Interviewer: The target is a Suppressor of fused-like domain-containing protein from Actinomycetes: MSVAEDIEPRERGDGRVAALVYAGTPGPGYVTGFTYGLSLVPRPDWGAVARELAITVRSDDVEWCRVPARIVAALRGLGPSFRSGEVFGHVGRYVADSAMNSVVLGSPVIGGAGPLDLASGRGATGEADLVEILGVYPIHATEREYVQTHGAEALWRLGWDRVDPGRPSAVRT

The starting nanobody, numbered sequentially, is: QVQLQESGGGLVQAGGSLRLSCAVSGIIFDEYWLYWYRQAPGKQRELVAIILEPGKAYYADSAKGRFTISRDNTKNTVYLQMDNLKPEDTAVYYCNAGNILTSYWGQGTQVTVSS

Co-folded model of the target and the binder:
């Protein structure tokens, strides 16, 4: 099942971004969300490969699927280039039953690593037809702080459930 | 209730400096990204700078190298240090505190840069 929902940009001049919602993907008990629209406004630091974001979590709450699009809508204007290893803190609560208020970007759960050629017909420039999908991973504030001190690779090595938004922090304080 | 109170605006000659402050109350300050916007007469409001957390800030091209955004989480205050000011920096400057669900605006402070 897919549902497209537009997320209003923070700045009037910014392009719109949609949250594509897939309940039951990759299987029962999961939801998967994608952004559509981040790649349509090219950034100088992307080169030939544009980006979109994806999230996959074990949950029945489709609000998780809106989180990547809400981040894009809030930060696209001046924000980061959306690259692997990047963390975003202080994004507010995602859903009612999770304590997680931060995310880290990495390889997606669904879609595999590497650029994809999305069949959108967006060849207006001819050079930016490829789109890289980056995974958005909900994390606790303590894990964000850990990444700020030790780097994102250190967090990945701690062995935490990549799709469980209800898990405890992998970082003890 | 949420309040954002800007201060530090005024009249300054080109090449001068100003420091804007925005005191924030009524929210958990550490849970918000902090923004400075500006709006010149007859123009659309534009984003000048964002600070996500100490040491993680982003700037519009017009501000890079001249402006510095910072935040003091112990005083619940965000700052904009503006150096080498130019007449085109003349605008009302607005503080904003936001996250992915909501945002709050200050009332603005006037900055006027004379040639």
């Amino acid at each position: 099942m897919s549902v497209a929902e537009d997320i209003e940009p923070r700045e009037r001049g910014d392009g719109r971004v949609a949250a594509l919602v897939y309940a039951g993907t990759p299987g029962p008990g999961y939801v998967t969300g994608f952004t559509y629209g981040l790649s349509l406004v090219p950034r100088p630091d992307w080169g030939a490969v544009a980006r979109e974001l994806a999230i996959t979590v074990r949950s029945d709450d489709v609000e998780w699927c809106r989180v990547p699009a809400r981040i894009v809508a809030a930060l696209r204007g001046l924000g980061p280039s959306f690259r692997s290893g990047e963390v975003f803190g202080h994004v507010g609560r995602y859903v009612a039953d999770s304590a997680m208020n931060s995310v880290v970007l990495g390889s997606p759960v669904i879609g595999g690593a590497g650029p994809l050629d999305l069949a959108s017909g967006r060849g207006a420039t001819g050079e930016a037809d490829l789109v890289e999908i980056l995974g958005v991973y909900p994390i606790h504030a303590t894990e964000r702080e850990y990444v700020q001190t030790h780097g994102a690779e250190a967090l990945w090595r701690l062995g935490w459930d990549r799709v469980d938004p209800g898990r405890p922090s992998a970082v003890r304080t | 209730q949420v309040q954002l109170q800007e201060s530090g605006g005024g009249l300054v000659q080109a090449g001068g400096s100003l420091r804007l402050s925005c005191a924030v109350s009524g929210i958990i300050f550490d849970e918000y990204w902090l923004y400075w916007y500006r709006q010149a007469p007859g123009k659309q409001r534009e984003l000048v700078a964002i600070i996500l957390e100490p040491g993680k800030a982003y700037y519009a091209d017009s501000a890079k190298g001249r402006f510095t955004i910072s935040r003091d989480n112990t005083k619940n205050t965000v700052y904009l240090q503006m150096d080498n000011l130019k007449p085109e920096d003349t605008a009302v400057y607005y503080c904003n505190a936001g996250n992915i669900l909501t945002s709050y605006w200050g009332q603005g402070t006037q900055v006027t840069v004379s040639s």

Designer: All structures and binding changes here come from computer prediction, with no laboratory measurement.

Interviewer: What happens with N99Y and L101F in the nanobody's CDR3?

Designer: Asn99 makes a backbone hydrogen bond to target Arg10, while Leu101 grazes target Arg93. Predicted affinity decreases sharply, and no reliable pose emerges. The aromatic rings may crowd the loop, though either could be responsible.

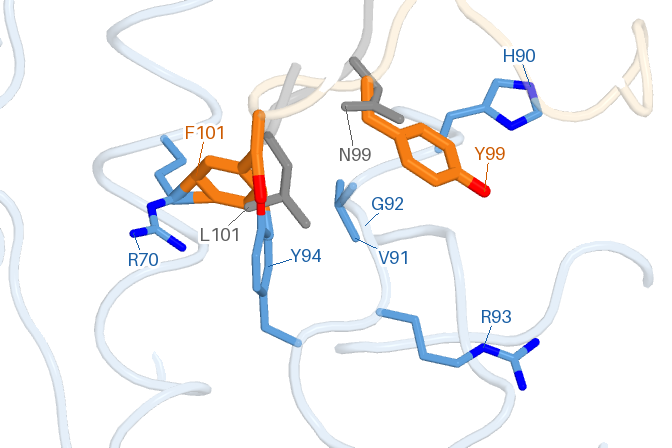
N99Y and L101F near target Arg70, Val91 and Arg93, with old side chains gray, new ones orange and target residues blue. In every panel, a dashed line is a polar contact in that particular model; the text counts only contacts that most of the models share.

Interviewer: And N99R, with Y59Q in CDR2?

Designer: Asn99 has that same bond, and Tyr59 only brushes target Leu78. This mutant underperforms badly in silico, without a dependable pose. Position 99 may have little room for a long side chain.

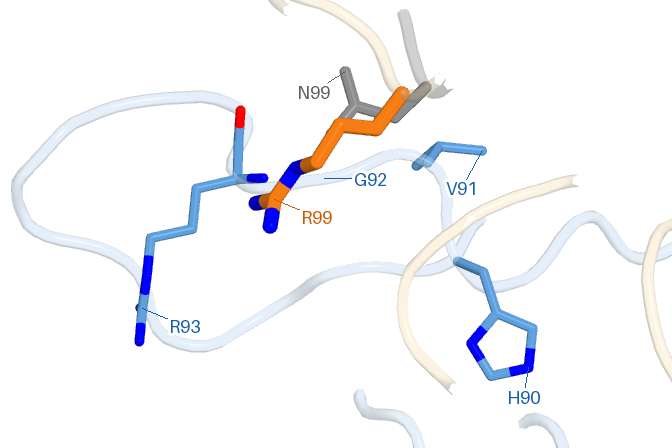
N99R laid onto the earlier pose, near target His90, Val91 and Arg93.

Interviewer: What about pairing N99Y with E53D?

Designer: Besides Asn99's bond, this involves CDR2's Glu53, which forms a salt bridge with target Arg144 and a hydrogen bond to Gln148. The modelled interaction gets much weaker, and the placement is uncertain. Replacing Asn99 is the common thread so far.

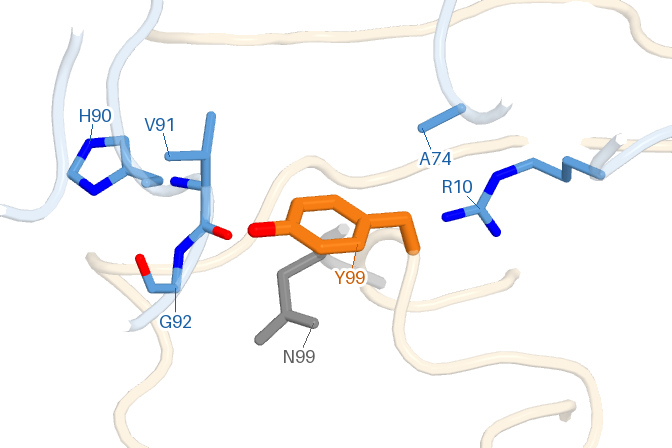
N99Y laid onto the earlier pose, near target Arg10, Val91 and Gly92.

Interviewer: How do E53N and I100D fare?

Designer: Glu53 has those polar contacts, and CDR3's Ile100 rests against target Arg70, Ile71, Val91 and Tyr94. The pair is expected to hurt greatly, and no convincing complex forms. Burying a charge in that largely hydrophobic patch is probably costly, although the charge removed at 53 could also matter.

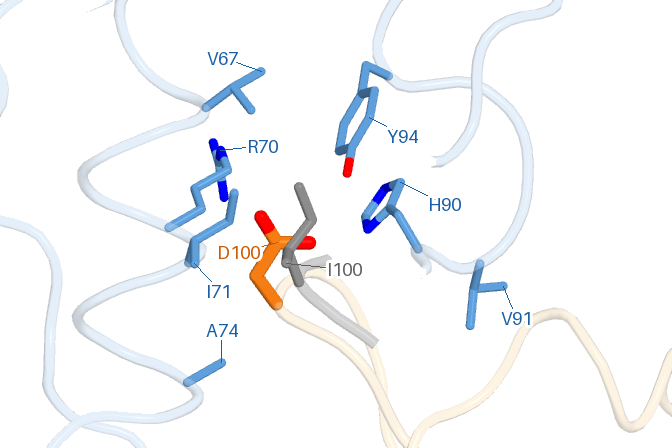
I100D near target Arg70, Ile71, Val91 and Tyr94.

Interviewer: Suppose E53D comes with S103W in CDR3?

Designer: Glu53 reaches target Arg144 and Gln148, whereas Ser103 hardly meets Arg10. Predicted affinity increases, and this becomes the working design. Asp53 keeps the Gln148 bond but loses the salt bridge. Trp103 packs against Arg10, plausibly because a broad aromatic ring suits arginine's flat, charged group, though neither mutation is isolated.

Elsewhere, binder Arg45 gains a salt bridge with target Glu11. Binder Tyr58 and Ala60 lose their packing on target Leu78, and binder Asn96 its bond to Arg10.

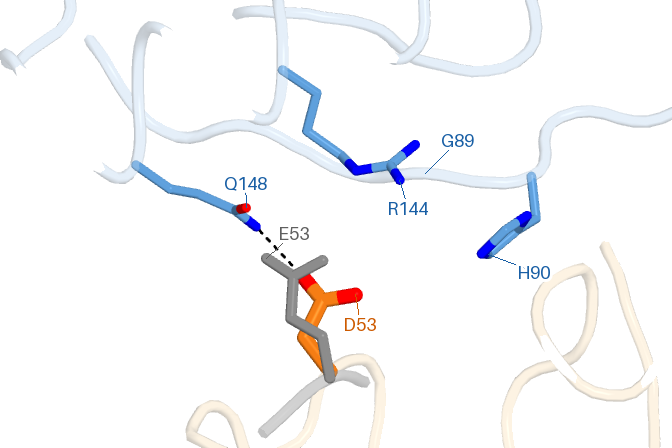
E53D near target His90, Arg144 and Gln148.

Interviewer: What do D30S, Y59M and L101I do?

Designer: Asp30 in CDR1 bonds through its backbone to target His90, Tyr59 skims Leu78, and Leu101 now leans on Arg70. Together the mutations are expected to enhance affinity, so all three join the working design. Ser30 keeps the backbone bond, Met59 remains peripheral, and Ile101 settles against target Gly92 and Tyr94.

Binder Tyr37 gains a hydrogen bond to target Asp14, while Tyr58 and Asn96 recover their contacts. Isoleucine's branching may seat the loop better, but the credit belongs to the set.

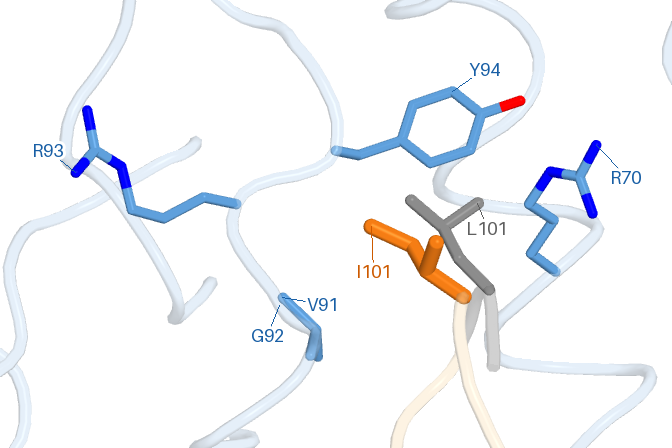
L101I near target Arg70, Gly92 and Tyr94.

Interviewer: And I50V in CDR2, with I101L?

Designer: Ile50 contacts target Leu75 and Leu78, and Ile101 contacts Gly92 and Tyr94. The modelled interaction gets far weaker. Val50 reaches only Leu78, and Leu101 shifts to Arg70 and Tyr94. Binder Tyr58 gains a hydrogen bond to target Glu86, but Tyr37 and Asn96 lose theirs. Both hydrophobic sites may depend on precise shape.

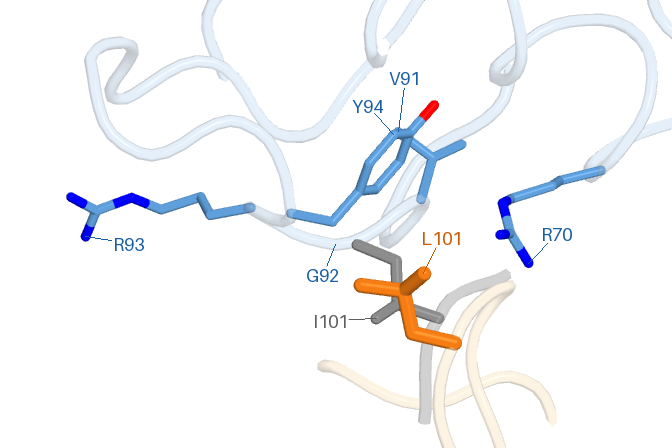
I101L near target Arg70, Gly92 and Tyr94.

Interviewer: What comes of M59Y and W103T?

Designer: Met59 scarcely touches target Leu78, while Trp103 lies against Arg10. There is a large decrease in predicted affinity. Tyr59 is just as marginal, and Thr103 has no lasting contact. Binder Tyr37 loses its bond to target Asp14, and binder Lys56 a salt bridge with Glu86. Since Tyr59 was tolerated earlier, losing tryptophan is the likelier cause.

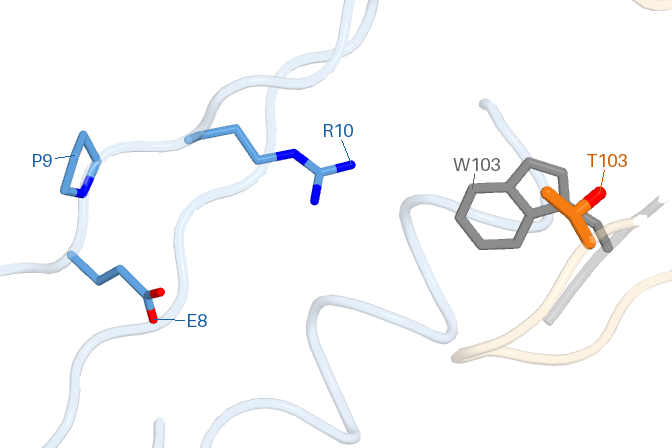
W103T near target Glu8, Pro9 and Arg10.

Interviewer: How about N99D and I100V?

Designer: Asn99 bonds to target Arg10 and now also packs on Val91 and Gly92. Ile100 sits among target Val67, Arg70, Ile71 and Val91, sharing a backbone hydrogen bond with Val91. These mutations are expected to reduce affinity severely, leaving no trustworthy pose. Aspartate is about asparagine's size, so position 99 may need neutrality as well as compactness, or valine may underfill the neighbouring patch.

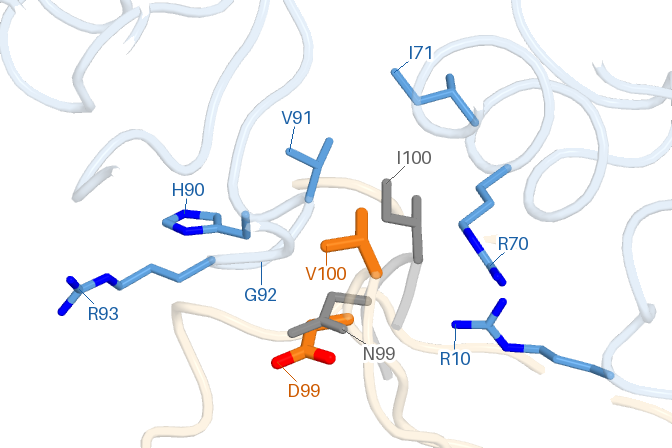
I100V and N99D laid onto the earlier pose, near target Arg10, Ile71 and Val91.

Interviewer: Take M59I, I100T and W103T together.

Designer: Met59 is at the fringe by target Leu78, Ile100 fills its hydrophobic patch, and Trp103 covers Arg10. In silico, the mutant underperforms by a wide margin. Ile59 stays at the fringe. Thr100 keeps some packing and hydrogen-bonds to target Tyr94 and the Gly92 backbone, but loses Val67 and the Val91 backbone bond. Thr103 hydrogen-bonds to Arg10.

Binder Tyr37 switches its bond from target Asp14 to Glu11, while binder Glu31 and Arg45 lose packing on His90 and Glu11, respectively. The new polar bonds apparently cannot replace the buried surface.

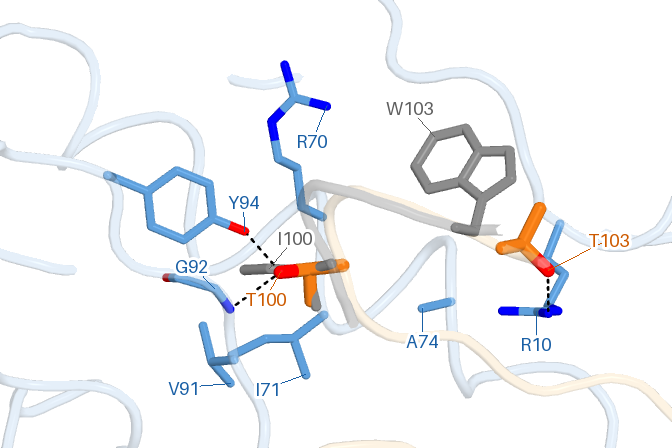
I100T and W103T near target Arg10, Ile71, Gly92 and Tyr94.

Interviewer: What about I28T and Y32E in CDR1?

Designer: Neither Ile28 nor Tyr32 touches the target consistently. The modelled interaction gets stronger, and both mutations enter the working design. The new residues make no steady contact either. Binder Asn96 adds packing on target Arg10 and Trp103 on Pro9, while Lys56 loses its Glu86 salt bridge. The effect may be indirect, since the contacts don't readily explain it.

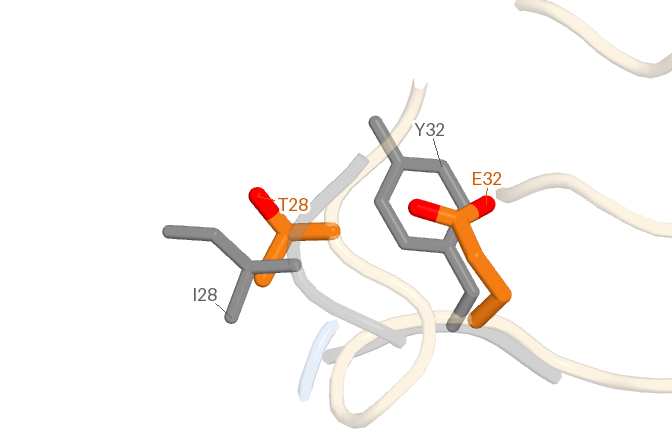
Y32E and I28T, with no target residue close enough to draw.

Interviewer: And M59V with G98W and W103E in CDR3?

Designer: Met59 brushes target Leu78, Gly98 grazes Arg10, and Trp103 packs against Pro9 and Arg10. Predicted affinity decreases steeply, with no settled pose. Glutamate could pair with arginine but lacks tryptophan's broad face, and bulk at 98 may distort the loop.

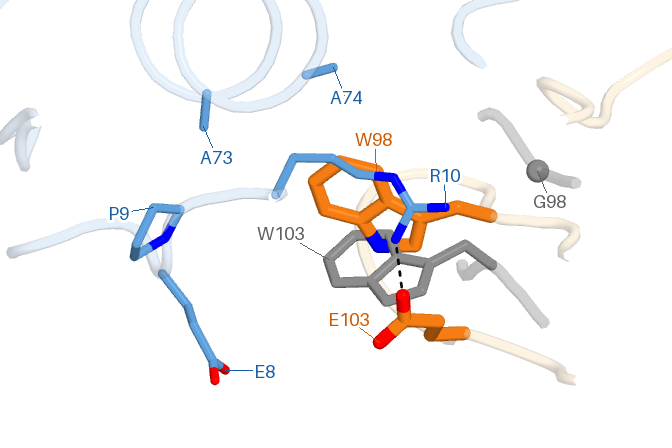
W103E and G98W near target Glu8, Pro9 and Arg10.

Interviewer: What is the result of E31A, K56N and W103T?

Designer: CDR1's Glu31 rests on target His90, CDR2's Lys56 lightly touches Glu86 and Val87, and Trp103 covers Pro9 and Arg10. The combination is expected to hurt substantially, and the binding position is unclear. All three side chains shrink, but earlier mutants make the missing tryptophan a particular suspect.

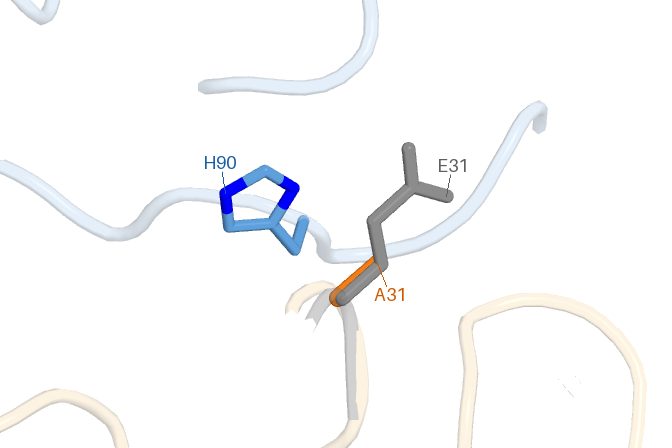
E31A laid onto the earlier pose, beside target His90.

Interviewer: How does a mutant with Y35G, D53F and Y58F do?

Designer: CDR1's Tyr35 packs on target Arg10 and hydrogen-bonds to the Ala74 backbone. In CDR2, Asp53 now bonds to target His90, and Tyr58 lies across Leu78, Gly79 and Pro80. The mutant greatly underperforms in silico and has no credible pose. Glycine presumably leaves a cavity, and phenylalanine at 53 cannot make aspartate's bond. These effects would mask whatever Y58F does.

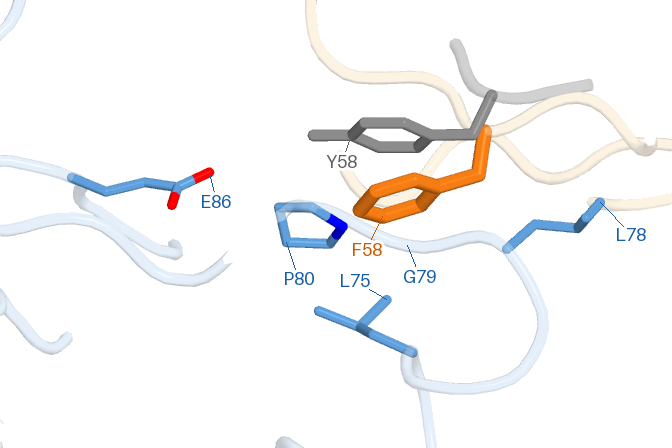
Y58F laid onto the earlier pose, near target Leu78, Gly79 and Pro80.

Interviewer: What about E31R with N96H in CDR3?

Designer: Glu31 contacts target His90, and Asn96 both packs against and hydrogen-bonds to Arg10. The modelled interaction gets considerably weaker, with no reliable arrangement. Histidine may fit poorly beside Arg10, or the charge reversal at 31 may be unfavorable.

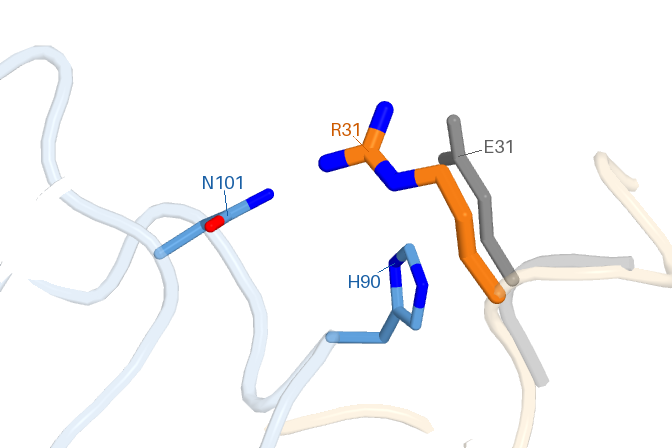
E31R laid onto the earlier pose, near target His90 and Asn101.

Interviewer: And D53N, G98Y and W103T?

Designer: Asp53 bonds to target His90, Gly98 skirts Arg10, and Trp103 lies on Pro9 and Arg10. A major reduction in affinity is expected, and the pose is unresolved. Again an aromatic replaces glycine while tryptophan disappears, so crowding and lost packing are both plausible. The part played by D53N is unknown.

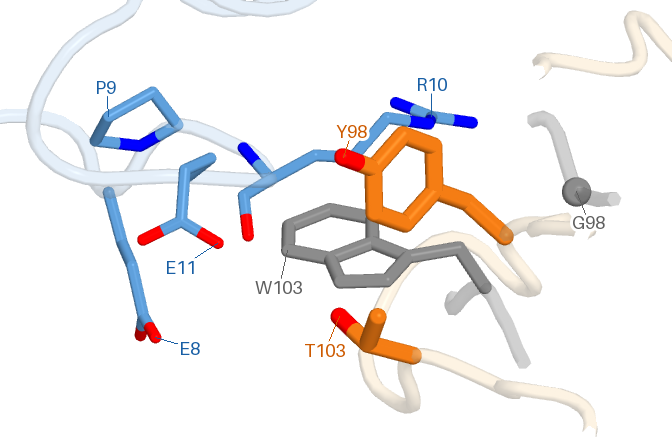
G98Y and W103T laid onto the earlier pose, near target Pro9, Arg10 and Glu11.

Interviewer: What happens with E31D and I50R?

Designer: Glu31 leans on target His90, and Ile50 nestles against Leu75 and Leu78. Predicted affinity decreases heavily, without a convincing complex. A long, charged arginine probably suits those leucines poorly, though shortening residue 31 may contribute.

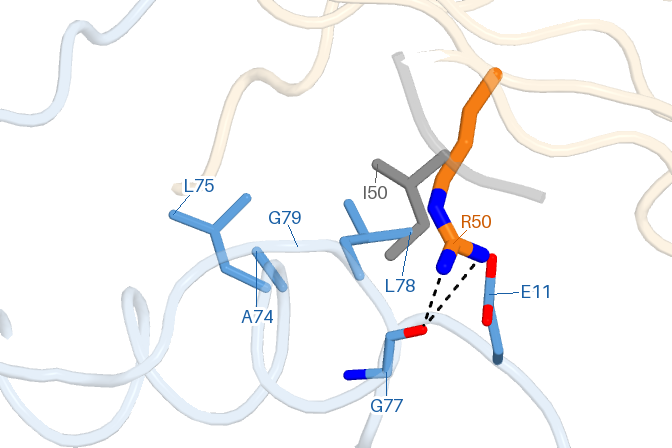
I50R near target Ala74, Leu75 and Leu78.

Interviewer: Which design comes out best overall?

Designer: The working design carrying I28T, D30S, Y32E, E53D, Y59M, L101I and S103W. It far outperforms the start in silico, with a confidently predicted interface. Its sequence is: QVQLQESGGGLVQAGGSLRLSCAVSGITFSEEWLYWYRQAPGKQRELVAIILDPGKAYMADSAKGRFTISRDNTKNTVYLQMDNLKPEDTAVYYCNAGNIITWYWGQGTQVTVSS

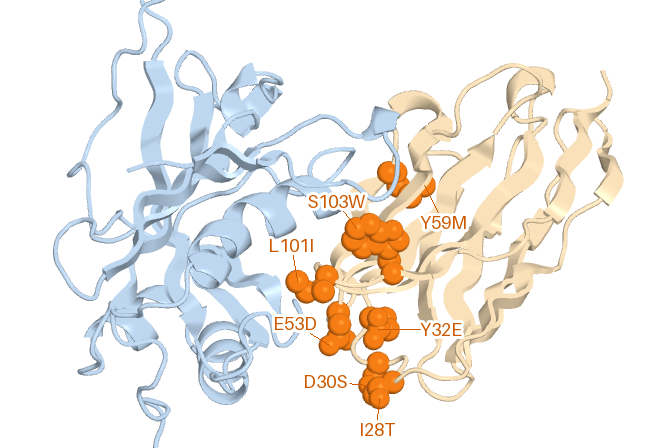
The final complex, with the target pale blue, the binder pale orange and side chains that differ from the start as orange spheres.

Interviewer: So what does this target want from a binder?

Designer: The predictions favor surrounding target Arg10 with aromatic Tyr35, Trp103 and Trp105, plus hydrogen bonds from Asn96 and the Asn99 backbone. Nearby, the binder's framework residues Arg45 and Tyr37 supply polar partners for target Glu11 and Asp14.

They also favor closely fitted hydrophobic side chains: isoleucines at 100 and 101 against the target patch around Arg70, Val91 and Tyr94, and Trp33, Leu47, Ile50 and Tyr58 along the stretch from target Ala74 to Pro80. Binder Glu31 and Asp53 attend to target His90.

Because the mutations come in groups, individual preferences remain inferences. Still, the predictions argue against replacing compact, neutral Asn99, adding bulk at Gly98, shrinking or charging Ile50 or Ile100, and trading Trp103 for a smaller polar residue.